Interviewer: How does an antibody grip a helical surface where charged arginines and polar glutamines lie beside small nonpolar patches? That is the problem posed by an Oscillospiraceae protein containing a magnesium transporter MgtE intracellular domain.

The target sequence is: MDENTKRMMEQLKADPAALRQLMQSRDGQALMQALTRPDNGAGLQRAMQSAMHGDMNVMAELVGRVAQSPEGAALMERVSQRLQK

The starting antibody Fv is: VH: DVQLQESGPSLVKPSQTLSLTCSVTGDSITRDDWSWIRKFPGNRLEYMGFVLDKDDIYYNPSLKSRISITRDTSKNQYYLDLNSVTTEDTATYYCANELLDYWGQGTLVTVSA VL: DIVLTQSPATLSVTPGNSVSLSCRASQSVGFLLHWYQQKSHESPRLLIKYANTLVSGIPSRFSGSGSGTDFTLSINSVETEDFGMYFCQQSLNYPLTFGGGTKLEIK

The two are predicted to dock like this:
């Protein structure tokens, strides 16, 4: 899993307000679309369920696949920069 | 429900500063990024920029140092200042939220001697 | 800047017929492409977001398709209230950019 992705996931896990704000933002909404579109959300649902049981590897793999596209990479970079502020 | 309304002069002389206000009702401006967009005669739309706070501002490079977007959270308003205008800045100016799904009604600003 | 090219510039149609409007991007924008309608003396109205997602409250005769560089807005059985300007907009890169528009007018 990419180091930036791990840092971002831990930051959001620790800050519910930041997660809520991200989910309402342009880039957050676009990222959610990227995570759900391949299988109508099935993979994201599995990843969220695994995360609830402490296993973040499924989510990290899903996010990593999205980040491999040019549009996904651009979205992840902007989200990372917003969270560092 | 969120509503946006532009206000300001409808006529500005060349070389002056165009100053517009967007008044937001139905939500606090601290909960979103707020944008300015303009539409020229001939139906060309141009994204001008947004403001979130002092450190999270974007200006379209086409406007360079001429543009300033600021906000006043106590009045729930944000502002556009466009310096050194010419007749080519004649347009309808819109304010909008970050997702561009809530727009003001627009205000026509004519730049003319 | 990402340039969005819309065609045709003007599309004349008899109400009841179906039409398709094209938007082509100068580089891939993935699915980050949105469609707006603007009638005379009104603000832009979001119709379709993320290439193919119909916005709540928009009639189901509107639909969107495409990804990457080629996108289409389709209107099945055009109604008289549908005449006006249609713009595409990309949200992948700043500045956000709009297409030049397609005017849908009565034939």

Designer: Every structure and outcome here comes from prediction rather than measurement. Numbering is sequential along each chain, without an antibody scheme. Binder residues are marked heavy or light, and the rest belong to the target. Each mutant is compared with the parent sequence, the best design so far.

Interviewer: Take heavy D33Y/E98Y with light N52Q. Heavy D33 forms a salt bridge with R82, heavy E98 lies against S25 and hydrogen-bonds with R26, and light N52 grazes R37.

Designer: The mutant is strongly disfavored by the calculation. No reliable pose emerges. Removing acids beside arginines may be costly, but the substitutions cannot be separated.

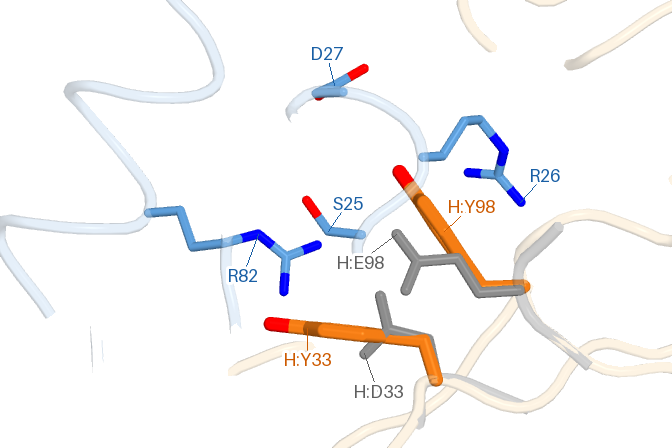
Heavy D33Y/E98Y overlaid on the parent pose near S25, R26, D27 and R82, with old side chains gray, new ones orange and target residues blue. Dashes in these pictures mark polar contacts in a single prediction; the discussion ignores those that don't recur across predictions.

Interviewer: What about heavy E98Y with light N52Y/Y94W? Light Y94 hydrogen-bonds to R26 and rests against R78.

Designer: It underperforms badly in silico, with no dependable placement. Disturbing R26's partners on both chains is a possible cause.

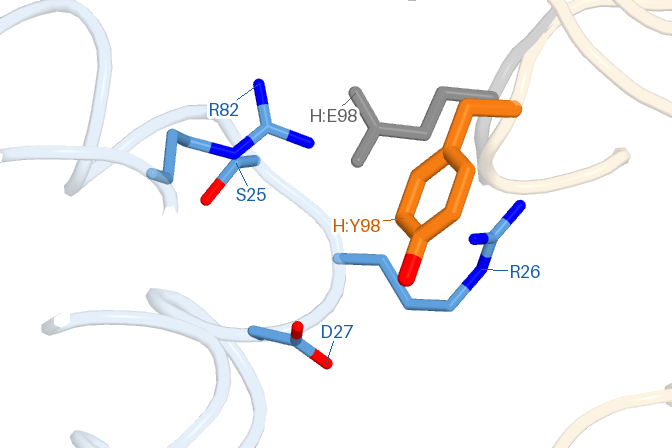
Heavy E98Y overlaid on the parent pose near target S25, R26, D27 and R82.

Interviewer: And heavy D33Y with light F31D/Y50W? Light F31 covers Q33, A34 and R37, while light Y50 meets Q29, A30 and Q33 and makes a backbone hydrogen bond to R37.

Designer: This is predicted to weaken binding greatly. The pose is uncertain, so I can only suspect the lost ring or salt bridge.

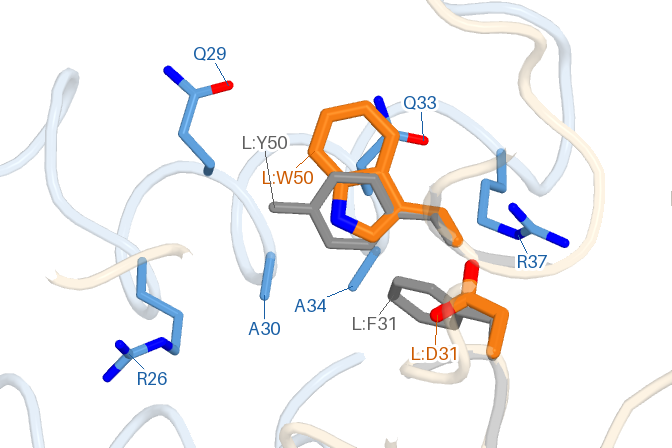
Light F31D/Y50W overlaid on the parent pose near target Q29, A30, Q33, A34 and R37.

Interviewer: Suppose light F31Y comes alone, adding a hydroxyl to that ring beside R37.

Designer: The calculation strongly disfavors it. Without a trustworthy pose, contacts cannot explain why so small a change costs so much.

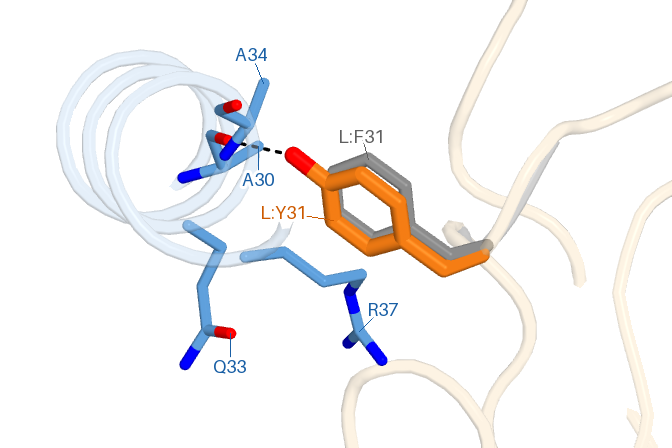
Light F31Y beside target A30, Q33, A34 and R37.

Interviewer: Consider heavy D55R with light F31L/L96T. Heavy D55 makes a backbone hydrogen bond to K85, and light L96 brushes R26.

Designer: That mutant underperforms by a wide margin in silico and cannot be placed reliably. An arginine near K85 might be repelled, though either light substitution could also matter.

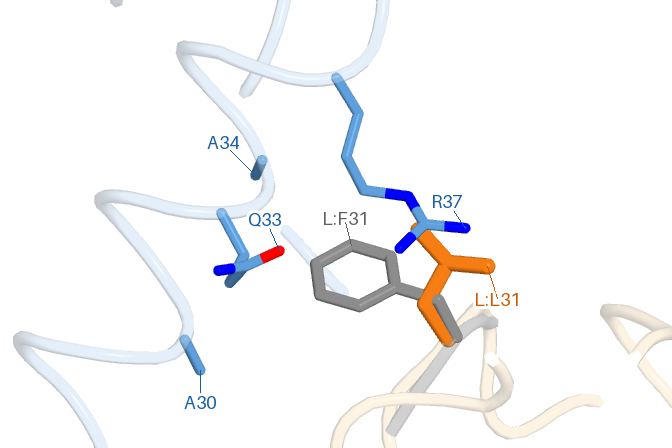
Light F31L overlaid on the parent pose near target A30, Q33, A34 and R37.

Interviewer: How about heavy D55W with light F31E/N52Q, changing neighbors of K85 and R37?

Designer: Predicted binding weakens sharply, and no convincing complex forms. Glutamate could in principle pair with R37, but perhaps cannot replace the ring's packing.

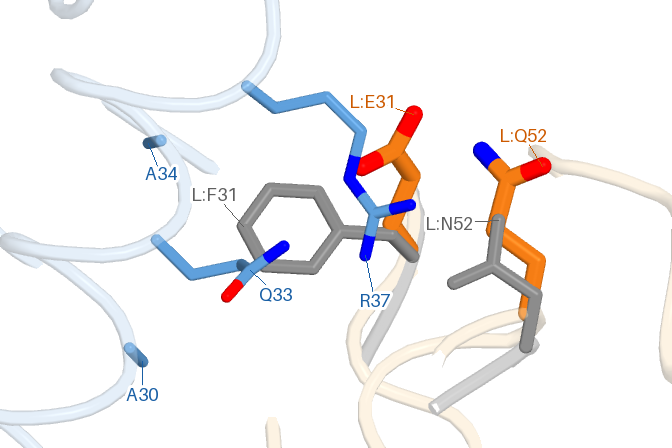
Light F31E/N52Q beside target A30, Q33, A34 and R37.

Interviewer: What of heavy D32G with light F31Y/Y50W? Heavy D32 has no stable contact, and the light rings line the helix from Q29 to R37.

Designer: It outperforms the start in silico and becomes the parent sequence. Light Y31 rests on R37, light W50 meets Q29 and Q33 while keeping the backbone bond, and light N52 now hydrogen-bonds to R37. Heavy G32 grazes R82, heavy L52 packs against it, and heavy D33 switches its salt bridge from R82 to R26. Since light F31Y alone is disfavored, its effect seems to depend on the accompanying substitutions.

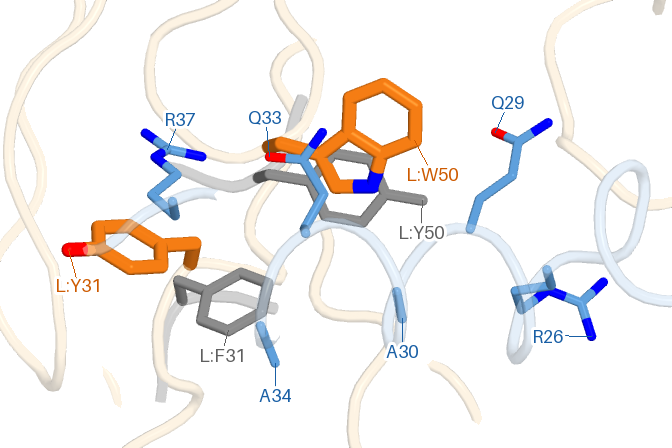
Light F31Y/Y50W beside target Q29, A30, Q33, A34 and R37.

Interviewer: Now light Y31N/Y94D/L96R, whose parent residues touch R37, R78 and R26.

Designer: It is heavily disfavored by the calculation, leaving no credible pose. Stripping aromatic surface and putting positive charge near R26 are both plausible costs.

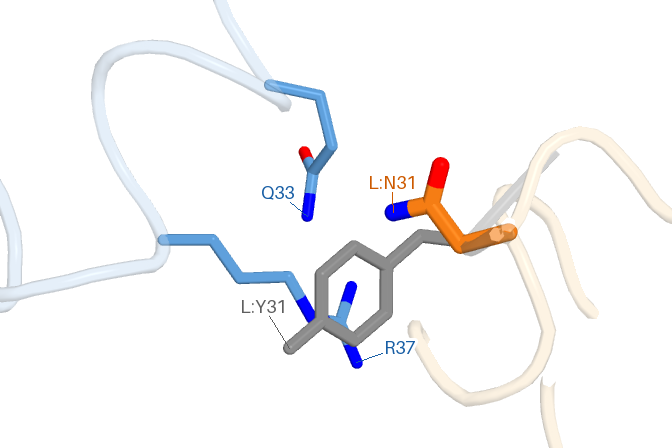
Light Y31N beside target Q33 and R37.

Interviewer: Light L32 sits against A30 and L75. What does light L32I do?

Designer: It is predicted to strengthen binding and is carried forward. Isoleucine keeps those partners, while light W50 gains packing with A30, light S91 with R26 and light L92 with L75. Branching closer to the backbone may help the neighboring loops settle.

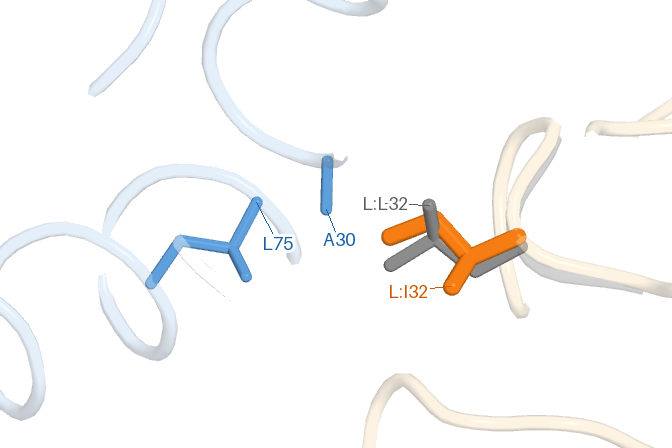
Light L32I beside target A30 and L75.

Interviewer: And heavy E98T? In this parent sequence the glutamate holds S25 and R26 and also forms a salt bridge with R82.

Designer: The mutant underperforms severely in silico. Threonine retains the packing and its own backbone bond, but loses the salt bridge and the hydrogen bond to R26's backbone. Despite new contacts elsewhere, glutamate's reach appears hard to replace.

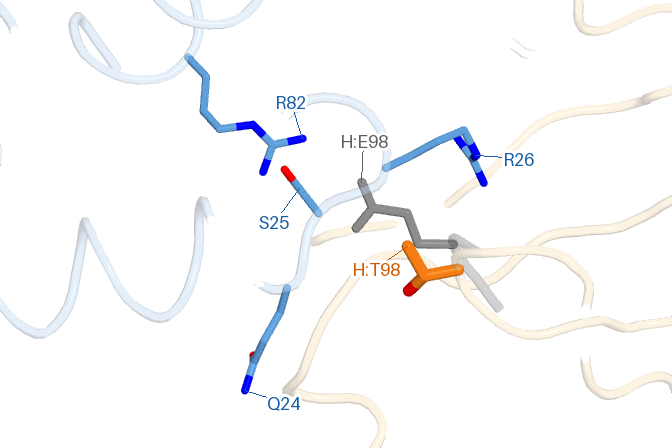
Heavy E98T beside target Q24, S25, R26 and R82.

Interviewer: Next is heavy T30S with light I32S/L96F. Heavy T30 has no lasting contact, light I32 meets A30 and L75, and light L96 now packs against R26.

Designer: Binding is predicted to weaken greatly. Neither serine engages steadily, although light F96 still meets R26. Light W50 and N52 lose their hydrogen bonds to R37, suggesting that the light chain sits differently.

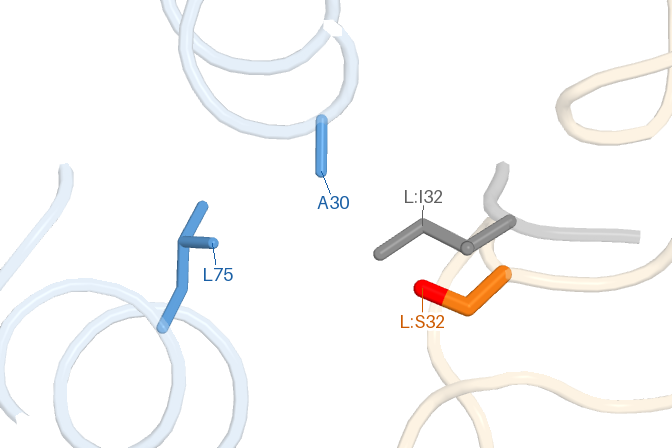
Light I32S beside target A30 and L75.

Interviewer: What about light G30L/I32S/N52D? Light G30 skims E71, light I32 meets A30 and L75, and light N52 hydrogen-bonds to R37.

Designer: The calculation favors this mutant, making it the parent sequence. Light D52 forms a salt bridge with R37, while light L30 and S32 only brush A34 and A30, respectively. Light Y31 gains packing with Q33, and light W50 a hydrogen bond to Q29. The charge pair may offset the lost isoleucine packing, but no substitution is isolated.

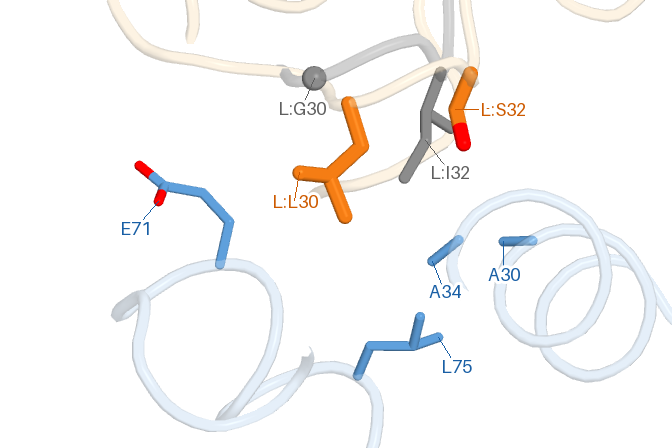
Light G30L/I32S beside target A30, A34, E71 and L75.

Interviewer: Light Y31 now lies against Q33 and R37. How does light Y31Q fare?

Designer: It underperforms in silico. Glutamine keeps R37 but lets go of Q33, and light L92 loses L75. A broad ring probably fits this helix better than a flexible amide.

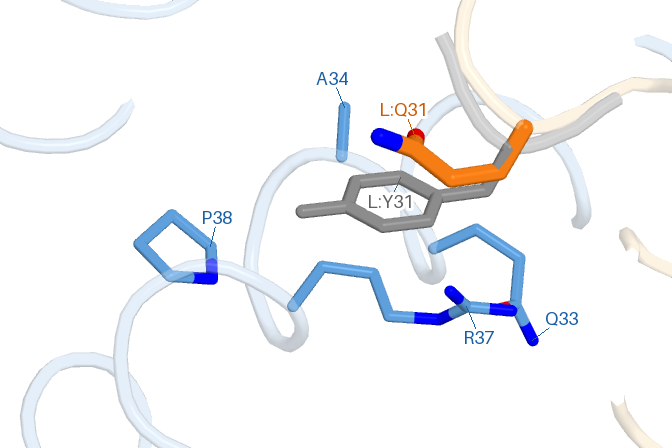
Light Y31Q beside target Q33, A34, R37 and P38.

Interviewer: And light Y31P, replacing the same ring?

Designer: The calculation disfavors it. Proline touches both Q33 and R37, but light W50 loses its backbone bond to R37, and light S91 and L92 lose R26 and L75, respectively. Its constrained backbone may shift the surrounding loops.

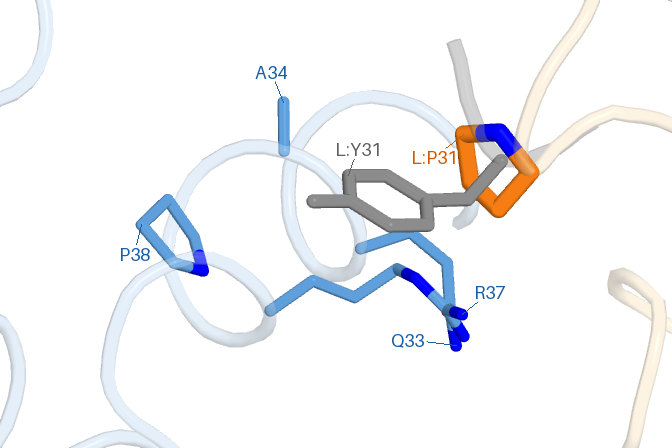
Light Y31P beside target Q33, A34, R37 and P38.

Interviewer: Take heavy S35T/D56I/E98D. Heavy S35 and D56 lightly touch R26 and K85, respectively, and heavy E98 holds S25 and R26.

Designer: It is predicted to weaken binding substantially. Heavy T35 and I56 remain marginal. Heavy D98 gains a salt bridge with R26, yet loses S25 and the bond to R26's backbone. As with threonine, the side chain may be too short, though the other substitutions could contribute.

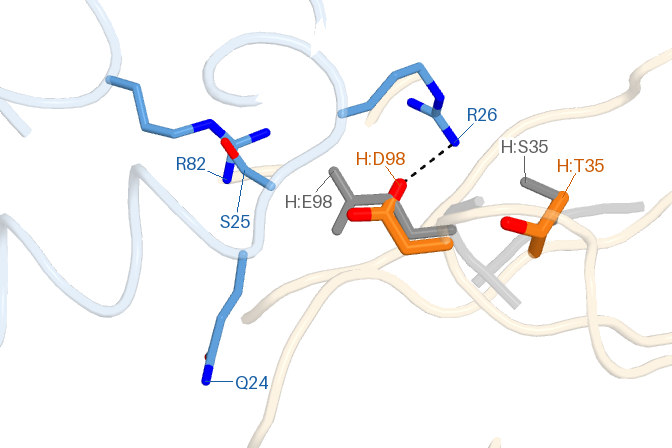
Heavy S35T/E98D beside target Q24, S25, R26 and R82.

Interviewer: What of heavy L99N with light Y31F/L96P? Both leucines contact R26, heavy L99 also meets Q29, and the tyrosine covers Q33 and R37.

Designer: This mutant is strongly disfavored by the calculation. Light F31 preserves the ring's contacts, but heavy N99 only hydrogen-bonds to Q29, and light P96 has no steady partner. Lost packing around R26 is the likeliest explanation.

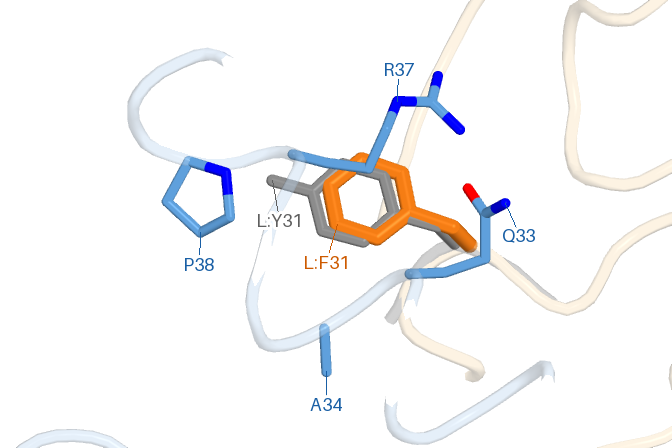
Light Y31F beside target Q33, A34, R37 and P38.

Interviewer: And heavy D56E/L99Y with light S28D? Heavy D56 grazes K85, heavy L99 meets R26 and Q29, and light S28 skims E71.

Designer: In silico, it greatly underperforms. Heavy E56 forms salt bridges with R82 and K85, while light D28 stays peripheral. Heavy Y99 keeps Q29 and bonds to Q24's backbone but leaves R26, and light W50 loses its hydrogen bond to Q29. Those losses may outweigh the added charge pairs.

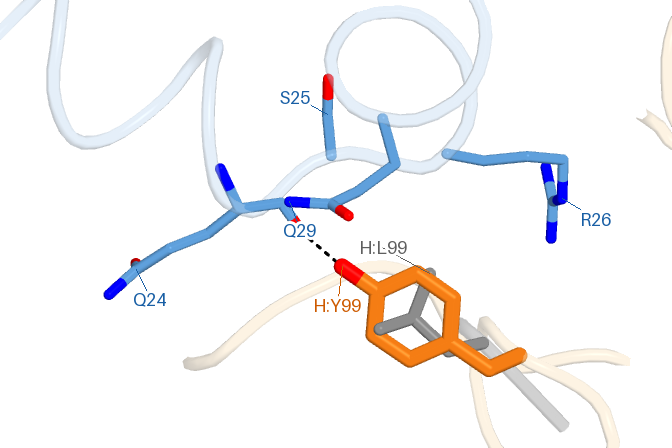
Heavy L99Y beside target Q24, S25, R26 and Q29.

Interviewer: Which design comes out best overall?

Designer: The one carrying heavy D32G and light G30L/F31Y/L32S/Y50W/N52D. It far outperforms the start in silico, with a confidently predicted interface.

Its sequence is: VH: DVQLQESGPSLVKPSQTLSLTCSVTGDSITRGDWSWIRKFPGNRLEYMGFVLDKDDIYYNPSLKSRISITRDTSKNQYYLDLNSVTTEDTATYYCANELLDYWGQGTLVTVSA VL: DIVLTQSPATLSVTPGNSVSLSCRASQSVLYSLHWYQQKSHESPRLLIKWADTLVSGIPSRFSGSGSGTDFTLSINSVETEDFGMYFCQQSLNYPLTFGGGTKLEIK

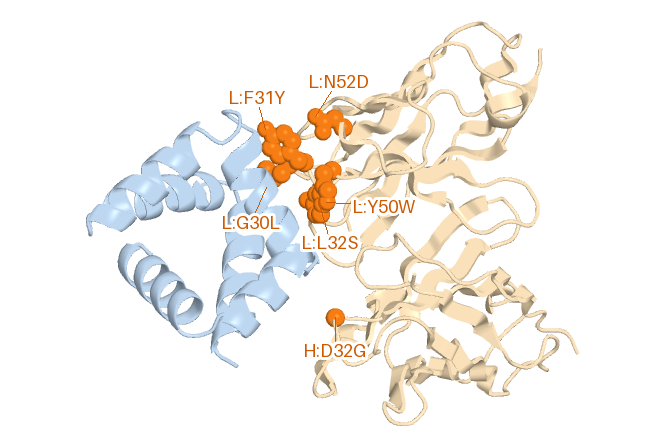
The whole final complex, with the target pale blue, the binder pale orange and side chains that differ from the start as orange spheres.

Interviewer: So what does this target want from a binder?

Designer: The predictions favor giving its arginines both an acidic partner and packing for their long side chains. R26 pairs with heavy D33, is flanked by heavy L99 and light S91 and L96, and hydrogen-bonds with light Y94, while heavy E98 is long enough to reach its backbone. R37 pairs with light D52 and lies against light Y31, where tyrosine is preferred to glutamine or proline. The large ring of light W50 covers Q29, A30 and Q33, and light L92 and Y94 supply packing along E71, L75 and R78.

The predictions disfavor shortening heavy E98, and mutants that replace the leucines around R26, even when salt bridges appear elsewhere. They also caution against judging a substitution out of context, since light F31Y and I32S each occur in both favored and disfavored mutants.